Mutating an antibody Fv against a Streptomyces DUF4279 protein

The target was a DUF4279 domain-containing protein from Streptomyces. Its site consisted of beta strands and neighbouring loops, with hydrophobic side chains set among many small polar and acidic ones.

Target sequence: MSTSLVVSGQEVDSASLLAELRLAGSDDFSSAKGVDVCSGPGWATLSVDERHSASADEQAAELVALLTPRRPALDALRKAGRSVKVDVAGVAESGSKLALSPGVLAGLAELGLPVTFTTVRASGEDEEDPLAWLG

Starting antibody Fv: VH: QVQLVQSGAEVKKPGASVKVSCKASGYTFTDYFMHWVRQAPGQGLEWMGYIMTDDGWAKYAQNFQDRVTMTRDTSISTAYMELSRLRSDDTAVYYCARDEDEIVPPFLAYWGQGTTVTVSS VL: DIVMSQSPSSLSASVGDRVTITCKSSQSRYFSHRGKDLFAWYQQKPGKSPKLLIYWADIRASGVPDRFSGSGSGTDFTLTISSLQPEDFATYYCQQSGDELTFGQGTKLEIK

Predicted structure:
Amino acid sequence: MSTSLVVSGQEVDSASLLAELRLAGSDDFSSAKGVDVCSGPGWATLSVDERHSASADEQAAELVALLTPRRPALDALRKAGRSVKVDVAGVAESGSKLALSPGVLAGLAELGLPVTFTTVRASGEDEEDPLAWLG
Amino acid sequence: QVQLVQSGAEVKKPGASVKVSCKASGYTFTDYFMHWVRQAPGQGLEWMGYIMTDDGWAKYAQNFQDRVTMTRDTSISTAYMELSRLRSDDTAVYYCARDEDEIVPPFLAYWGQGTTVTVSS
Amino acid sequence: DIVMSQSPSSLSASVGDRVTITCKSSQSRYFSHRGKDLFAWYQQKPGKSPKLLIYWADIRASGVPDRFSGSGSGTDFTLTISSLQPEDFATYYCQQSGDELTFGQGTKLEIK
Repeated sequence: MSTSLVVSGQEVDSASLLAELRLAGSDDFSSAKGVDVCSGPGWATLSVDERHSASADEQAAELVALLTPRRPALDALRKAGRSVKVDVAGVAESGSKLALSPGVLAGLAELGLPVTFTTVRASGEDEEDPLAWLG
Repeated sequence: QVQLVQSGAEVKKPGASVKVSCKASGYTFTDYFMHWVRQAPGQGLEWMGYIMTDDGWAKYAQNFQDRVTMTRDTSISTAYMELSRLRSDDTAVYYCARDEDEIVPPFLAYWGQGTTVTVSS
Repeated sequence: DIVMSQSPSSLSASVGDRVTITCKSSQSRYFSHRGKDLFAWYQQKPGKSPKLLIYWADIRASGVPDRFSGSGSGTDFTLTISSLQPEDFATYYCQQSGDELTFGQGTKLEIK
């Protein structure tokens, strides 16, 4: 289970994300244990995972705390044409629950952050489309 | 069915340019980036860059930054890679490839058939 | 810049053998949002395009036989073929995703 700020668009990478959010070298970021940064082609993420916060609610609360003083930076990312959202990623099991508290939901709304949910495959699982191999 | 069909083989002289096309079908072209990868004879795979097919912005591998241009035409779902100032060591098979996931990291699940470009004096 | 090193560069083996190919990266690319390494294996037969074999280090691509498995984490990754078949003679490439894509130099698997 991991909850992340996802930023996508032109020229997005880990270093530019940290700089634009004013997180590089910041006391808030060096105190934000379990927050990880990653990037790939056209995207960058700021992540909290279950090694540090067991629930999606706790993970999202940590992101909200980190980003609330940085709301102007989030607004600047949107003005520059970047997409920003929060994604909750985890292995879906029957009977599992995902819960977000009213306080976290209010914080996400104040930051203008839509939330998506992504199911992640367990290690060793096969891809679902067996016909893709025949292409 | 996702399909990537590339233009035919090219023979070029040093100093010329080549433009390879890659026509996509079976999916929404603008939802996925298009990558370009080349392979010299008997050699490994070399990533050249990608284009964001929705707005046309491209990022090039450092080794190709000054010589490669990637474009697309969304009306015919086609991506293009142009390599200029060709040298004999640009002789290779050039592939277009699409990532598997529209949001998250590029594992190249779908590949074109390849376009052989031969650069000879 | 990521540097990828595959071992061995080439390998001769017989049908039915268990084969392992390793790949070392100069840099870990763990993606905590997915809890997975940004790492893949590709198979390429002569005259053909590469084919995605394993992604997220250990997920088999659609239609890939279960004799293929990926393992490892951080900077050290292994592709295993548990019982080699005649169609498995090919060149295998590892790949790590960063801001750019980096491929290993390849491992050619030949019939003994």

Antibody residues are labelled HC for the heavy chain or LC for the light chain, and are numbered sequentially along each. All structures and effects on binding came from computation, not measurement. Each mutant was made from, and compared with, the best design up to that point, called the working design.

Predicted binding to the target under LC Arg34→Gln was preserved. In CDR-L1, the arginine had only grazed target Ala89, Thr118 and Val120, and glutamine stayed in similarly faint contact with Thr118 and Val120. Neither polar side chain appeared to make much use of this largely nonpolar patch. Some added packing elsewhere brought no clear benefit, and the mutation was not kept.

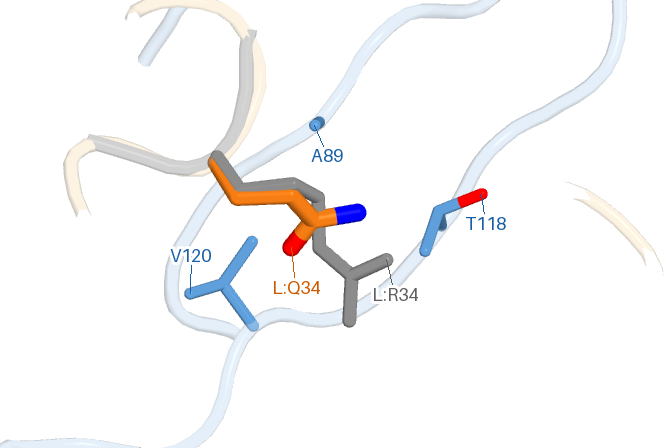
LC Arg34→Gln is shown with the old side chain in gray, the new one in orange, and target Ala89, Thr118 and Val120 in blue. The close-ups each come from a single predicted structure, whose polar contacts are dashed; the text counts only contacts that most of the models share.

Modelled binding, given LC Arg34→Tyr, rose. Tyrosine packed against target Ala89, Thr118 and Val120, suggesting that a broad aromatic ring could cover a surface that flexible arginine and glutamine only skimmed. Nearby, LC Lys36 traded its hydrogen bond to target Ser123 for one to the Arg121 backbone and settled against Val120. LC His33 gained a hydrogen bond to target Ser2, while LC Arg29 lost one to the target Ser39 backbone. This mutant became the working design.

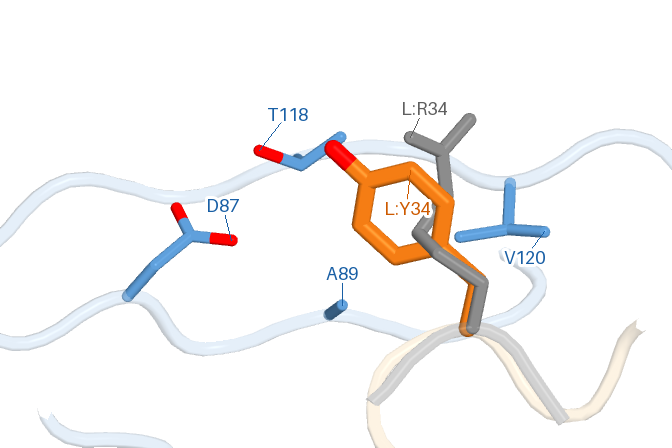
LC Arg34→Tyr is shown beside target Asp87, Ala89, Thr118 and Val120.

As for LC Leu101→Trp, the antibody ended up binding worse in the prediction. This CDR-L3 leucine had lightly touched target Pro41. Tryptophan packed against the proline, but LC His33 lost its packing on target Ala89. The bulky ring may have improved a local contact at the expense of the wider fit, and leucine was retained.

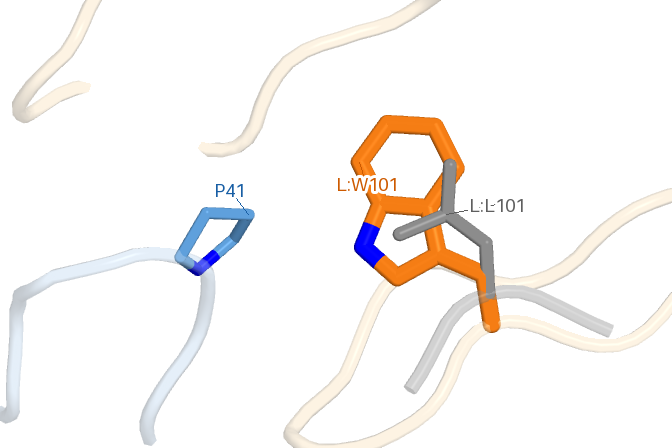
LC Leu101→Trp is shown beside target Pro41.

Computed affinity after LC His33→Ser was greatly reduced. The CDR-L1 histidine had hydrogen-bonded to target Ser2, Ser4 and Asp87 while packing against Ser4, Asp87 and Ala89. The mutant could not be placed reliably on the target, so its contacts were unknown. Serine was probably too short to replace a ring that both fills space and offers hydrogen bonds. Histidine stayed.

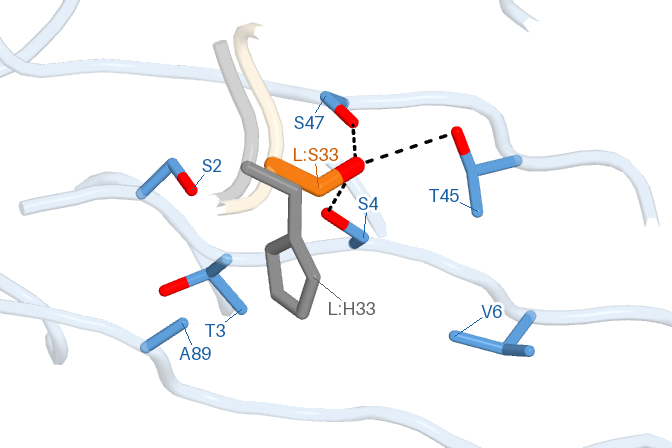
LC His33→Ser is shown with target residues including Ser2, Thr3, Ser4 and Ala89.

Predicted binding under HC Phe33→Ala was severely impaired. This CDR-H1 phenylalanine had rested against target Pro41, and the alanine mutant gave no trustworthy model of the complex. Aromatic faces pair well with proline rings, and a methyl group presumably left too little surface to hold this loop. The mutation was discarded.

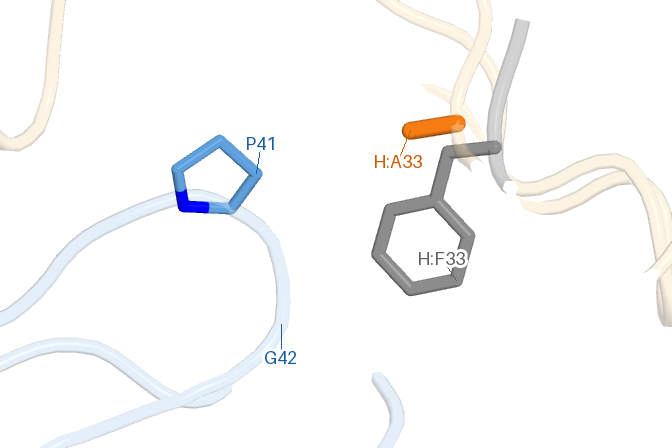
HC Phe33→Ala is shown beside target Pro41 and Gly42.

Given HC Val104→Ile, modelled binding rose. The CDR-H3 valine had scarcely reached target Trp43, whereas isoleucine packed against it. An extra carbon probably closed the gap while keeping the branched, hydrophobic character. The gain came even though LC Ile59 and LC Arg60 stopped packing against target Asp126. The working design now carried HC Ile104 along with LC Tyr34.

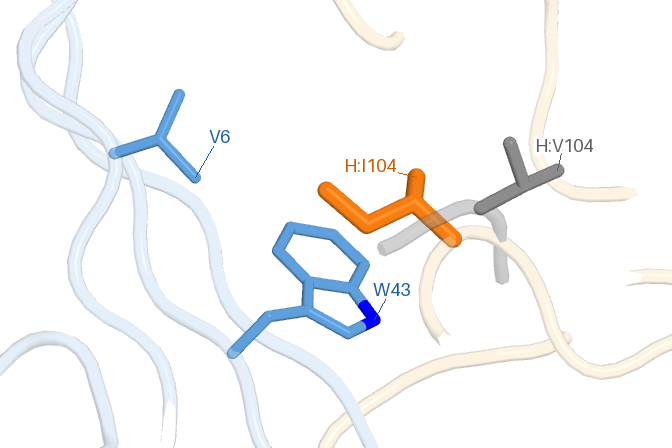
HC Val104→Ile is shown with target Val6 and Trp43.

With LC Arg60→His, the antibody was predicted to bind about as well as before. In CDR-L2, arginine had formed a salt bridge with target Asp126 and a backbone hydrogen bond with Glu127. Histidine instead hydrogen-bonded to Asp126 and lay against it, while LC Ser32 lost its hydrogen bond to target Asp36. Either the new contacts compensated or the salt bridge had contributed little. The working design kept arginine.

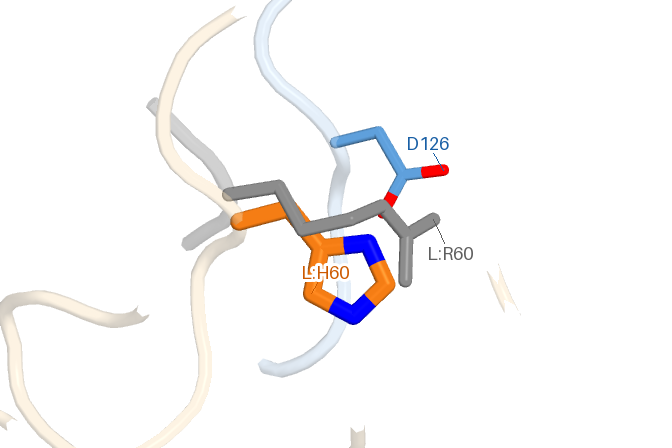
LC Arg60→His is shown beside target Asp126.

Expected affinity after LC Gly98→Asn was essentially unchanged. Like the glycine before it, asparagine at this CDR-L3 position only brushed target Ser39, Gly40 and Pro41, although LC Asp99 now packed against target Asp13. There seemed to be room for a modest side chain but little for it to grip, and the mutation was not carried forward.

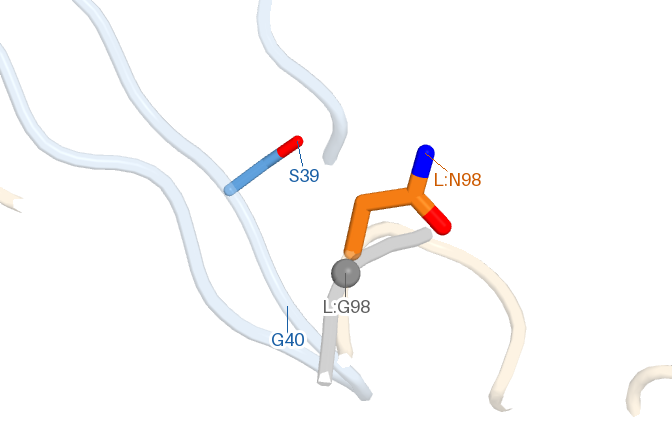
LC Gly98→Asn is shown with target Ser39 and Gly40.

When LC His33→Ser was tried in the design containing HC Ile104, predicted binding was again severely impaired. Histidine had maintained its earlier contacts and also packed against target Thr3, while serine once more left the antibody's placement uncertain. Better packing at target Trp43 apparently could not make up for losing the histidine, which was retained.

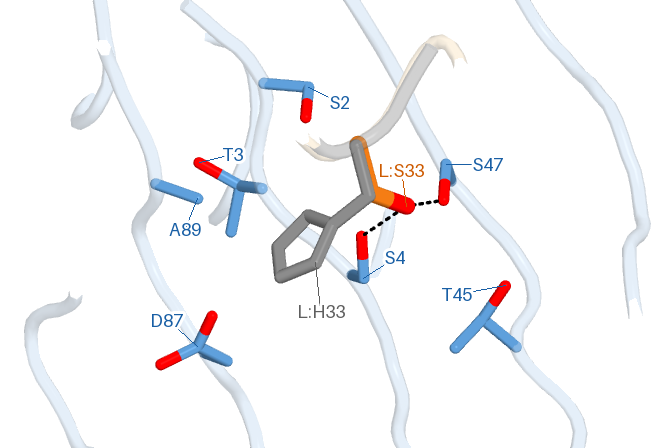
LC His33→Ser is shown with target residues including Ser2, Ser4, Asp87 and Ala89.

Modelled binding, given LC Gly98→Lys, dropped. Where glycine had hardly met the target, lysine packed against Cys38. Neighbouring LC Asp99 gained a backbone hydrogen bond with target Ser39 and no longer sat near the like charge of Asp13. These seemingly favorable changes did not explain the result. Since asparagine had been tolerated, lysine's length or charge may have been the burden. Glycine stayed.

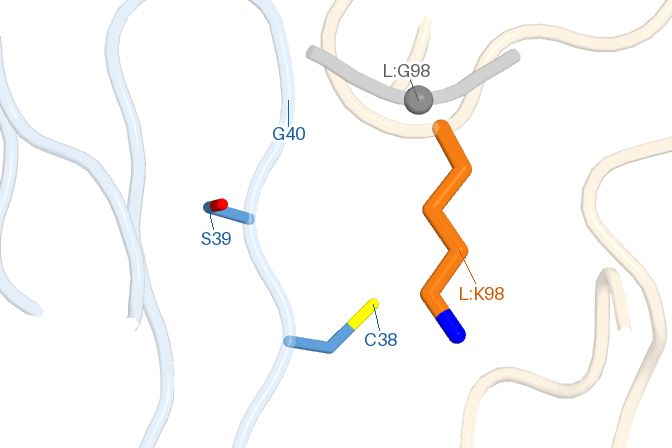
LC Gly98→Lys is shown with target Cys38, Ser39 and Gly40.

As for LC Ala61→Arg, predicted binding ended up about where it had been. Both side chains at this CDR-L2 position made only marginal contact with target Glu127, and arginine formed no salt bridge despite its complementary charge. Small packing gains at target Asp126 and Glu127 came with lost contacts at Gly9 and Ser123, perhaps cancelling out. The mutation was left behind.

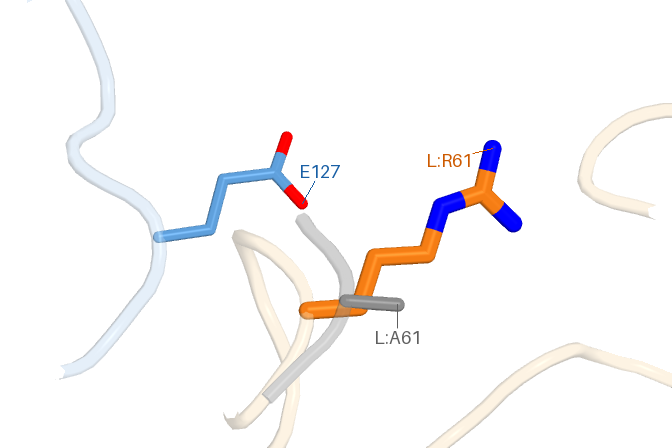
LC Ala61→Arg is shown beside target Glu127.

Computed affinity after LC Ser32→His was improved. The CDR-L1 serine had hydrogen-bonded to target Asp36 and, through its backbone, to Ser2. Histidine gave up the Ser2 bond but kept one to Asp36, packed against that residue, and added hydrogen bonds to target Asp49 and Arg51. Its longer reach and ability to both donate and accept hydrogen bonds likely suited this cluster of mixed charges. The mutation joined the working design.

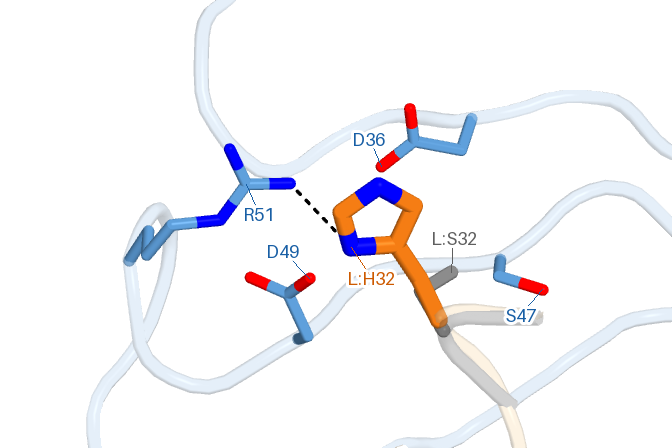
LC Ser32→His is shown with target Asp36, Ser47, Asp49 and Arg51.

Predicted binding under LC Phe31→Thr was greatly impaired. The CDR-L1 phenylalanine had lain across target Cys38, Trp43 and Thr45. Threonine kept only a slight touch on Cys38, and LC Leu101 lost the packing it had by then made with target Pro41. A small polar residue probably could not fill the ring's place, loosening the neighbouring fit as well. Phenylalanine was kept.

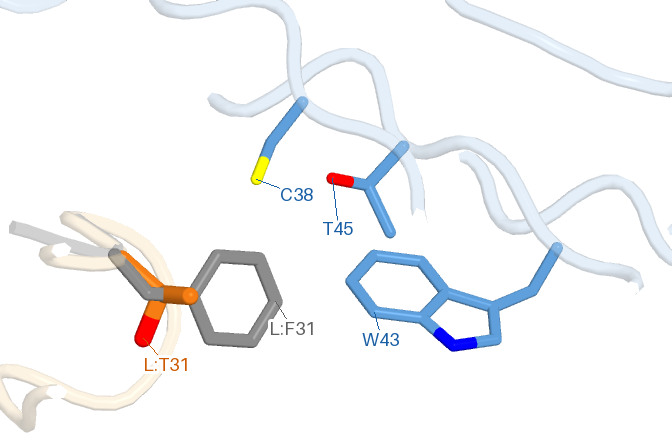
LC Phe31→Thr is shown with target Cys38, Trp43 and Thr45.

Given HC Pro105→Lys, modelled binding stayed about level. The CDR-H3 proline had packed against target Trp43, whereas lysine merely skirted Trp43 and Pro41. HC Pro106 also lost its packing on target Pro41, while LC His33 gained contact with target Val88. Other residues may have covered Pro41 and Trp43 well enough to absorb the losses. The working design was unchanged.

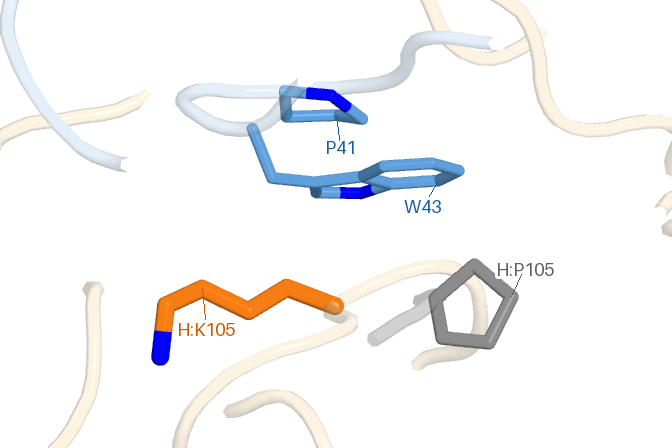
HC Pro105→Lys is shown with target Pro41 and Trp43.

With LC Asp99→Tyr, the antibody ended up binding far worse in the prediction. The CDR-L3 aspartate had hydrogen-bonded to target Ser39 while sitting near the like-charged Asp13. Tyrosine packed against Asp13 and hydrogen-bonded to target Glu11, but the Ser39 bond disappeared, as did the packing of LC Leu101 on target Pro41. Those losses plausibly outweighed any relief from repulsion, and aspartate remained.

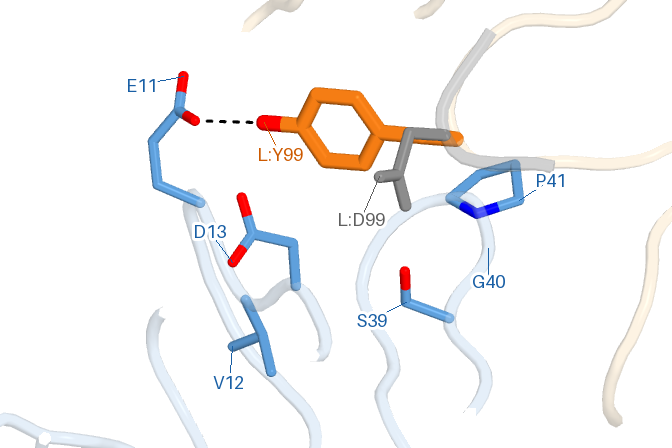
LC Asp99→Tyr is shown with target residues including Glu11, Asp13, Ser39 and Pro41.

The best design overall combined LC Arg34→Tyr, HC Val104→Ile and LC Ser32→His, and was predicted to bind far better than the starting antibody.

Final sequence: VH: QVQLVQSGAEVKKPGASVKVSCKASGYTFTDYFMHWVRQAPGQGLEWMGYIMTDDGWAKYAQNFQDRVTMTRDTSISTAYMELSRLRSDDTAVYYCARDEDEIIPPFLAYWGQGTTVTVSS VL: DIVMSQSPSSLSASVGDRVTITCKSSQSRYFHHYGKDLFAWYQQKPGKSPKLLIYWADIRASGVPDRFSGSGSGTDFTLTISSLQPEDFATYYCQQSGDELTFGQGTKLEIK

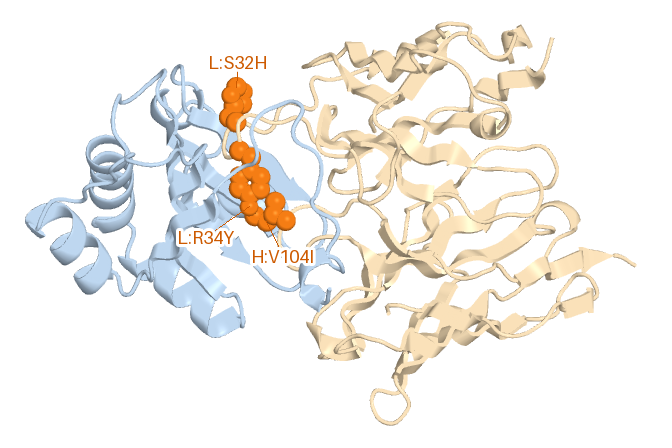
The whole final complex is shown with the target in pale blue, the antibody in pale orange and the mutated side chains as orange spheres.

Against this target, the predictions favored a run of ring-bearing side chains in CDR-L1. LC Phe31 covered target Cys38, Trp43 and Thr45, and LC Tyr34 covered target Ala89, Thr118 and Val120. Between them, polar rings met polar surfaces, with LC His32 reaching target Asp36, Asp49 and Arg51, and LC His33 engaging target Ser2, Ser4 and Asp87. The predictions also favored aromatic HC Phe33 against target Pro41, hydrophobic HC Ile104 against target Trp43, and compact LC Asp99 hydrogen-bonded to target Ser39, despite the acidic neighbour.

LC positions 60 and 61 and HC position 105 tolerated the mutations tried, with no clear predicted gain. The changes to avoid were shrinking LC Phe31, LC His33 or HC Phe33, and putting large side chains at LC positions 98, 99 or 101, where new local contacts came with weaker predicted binding.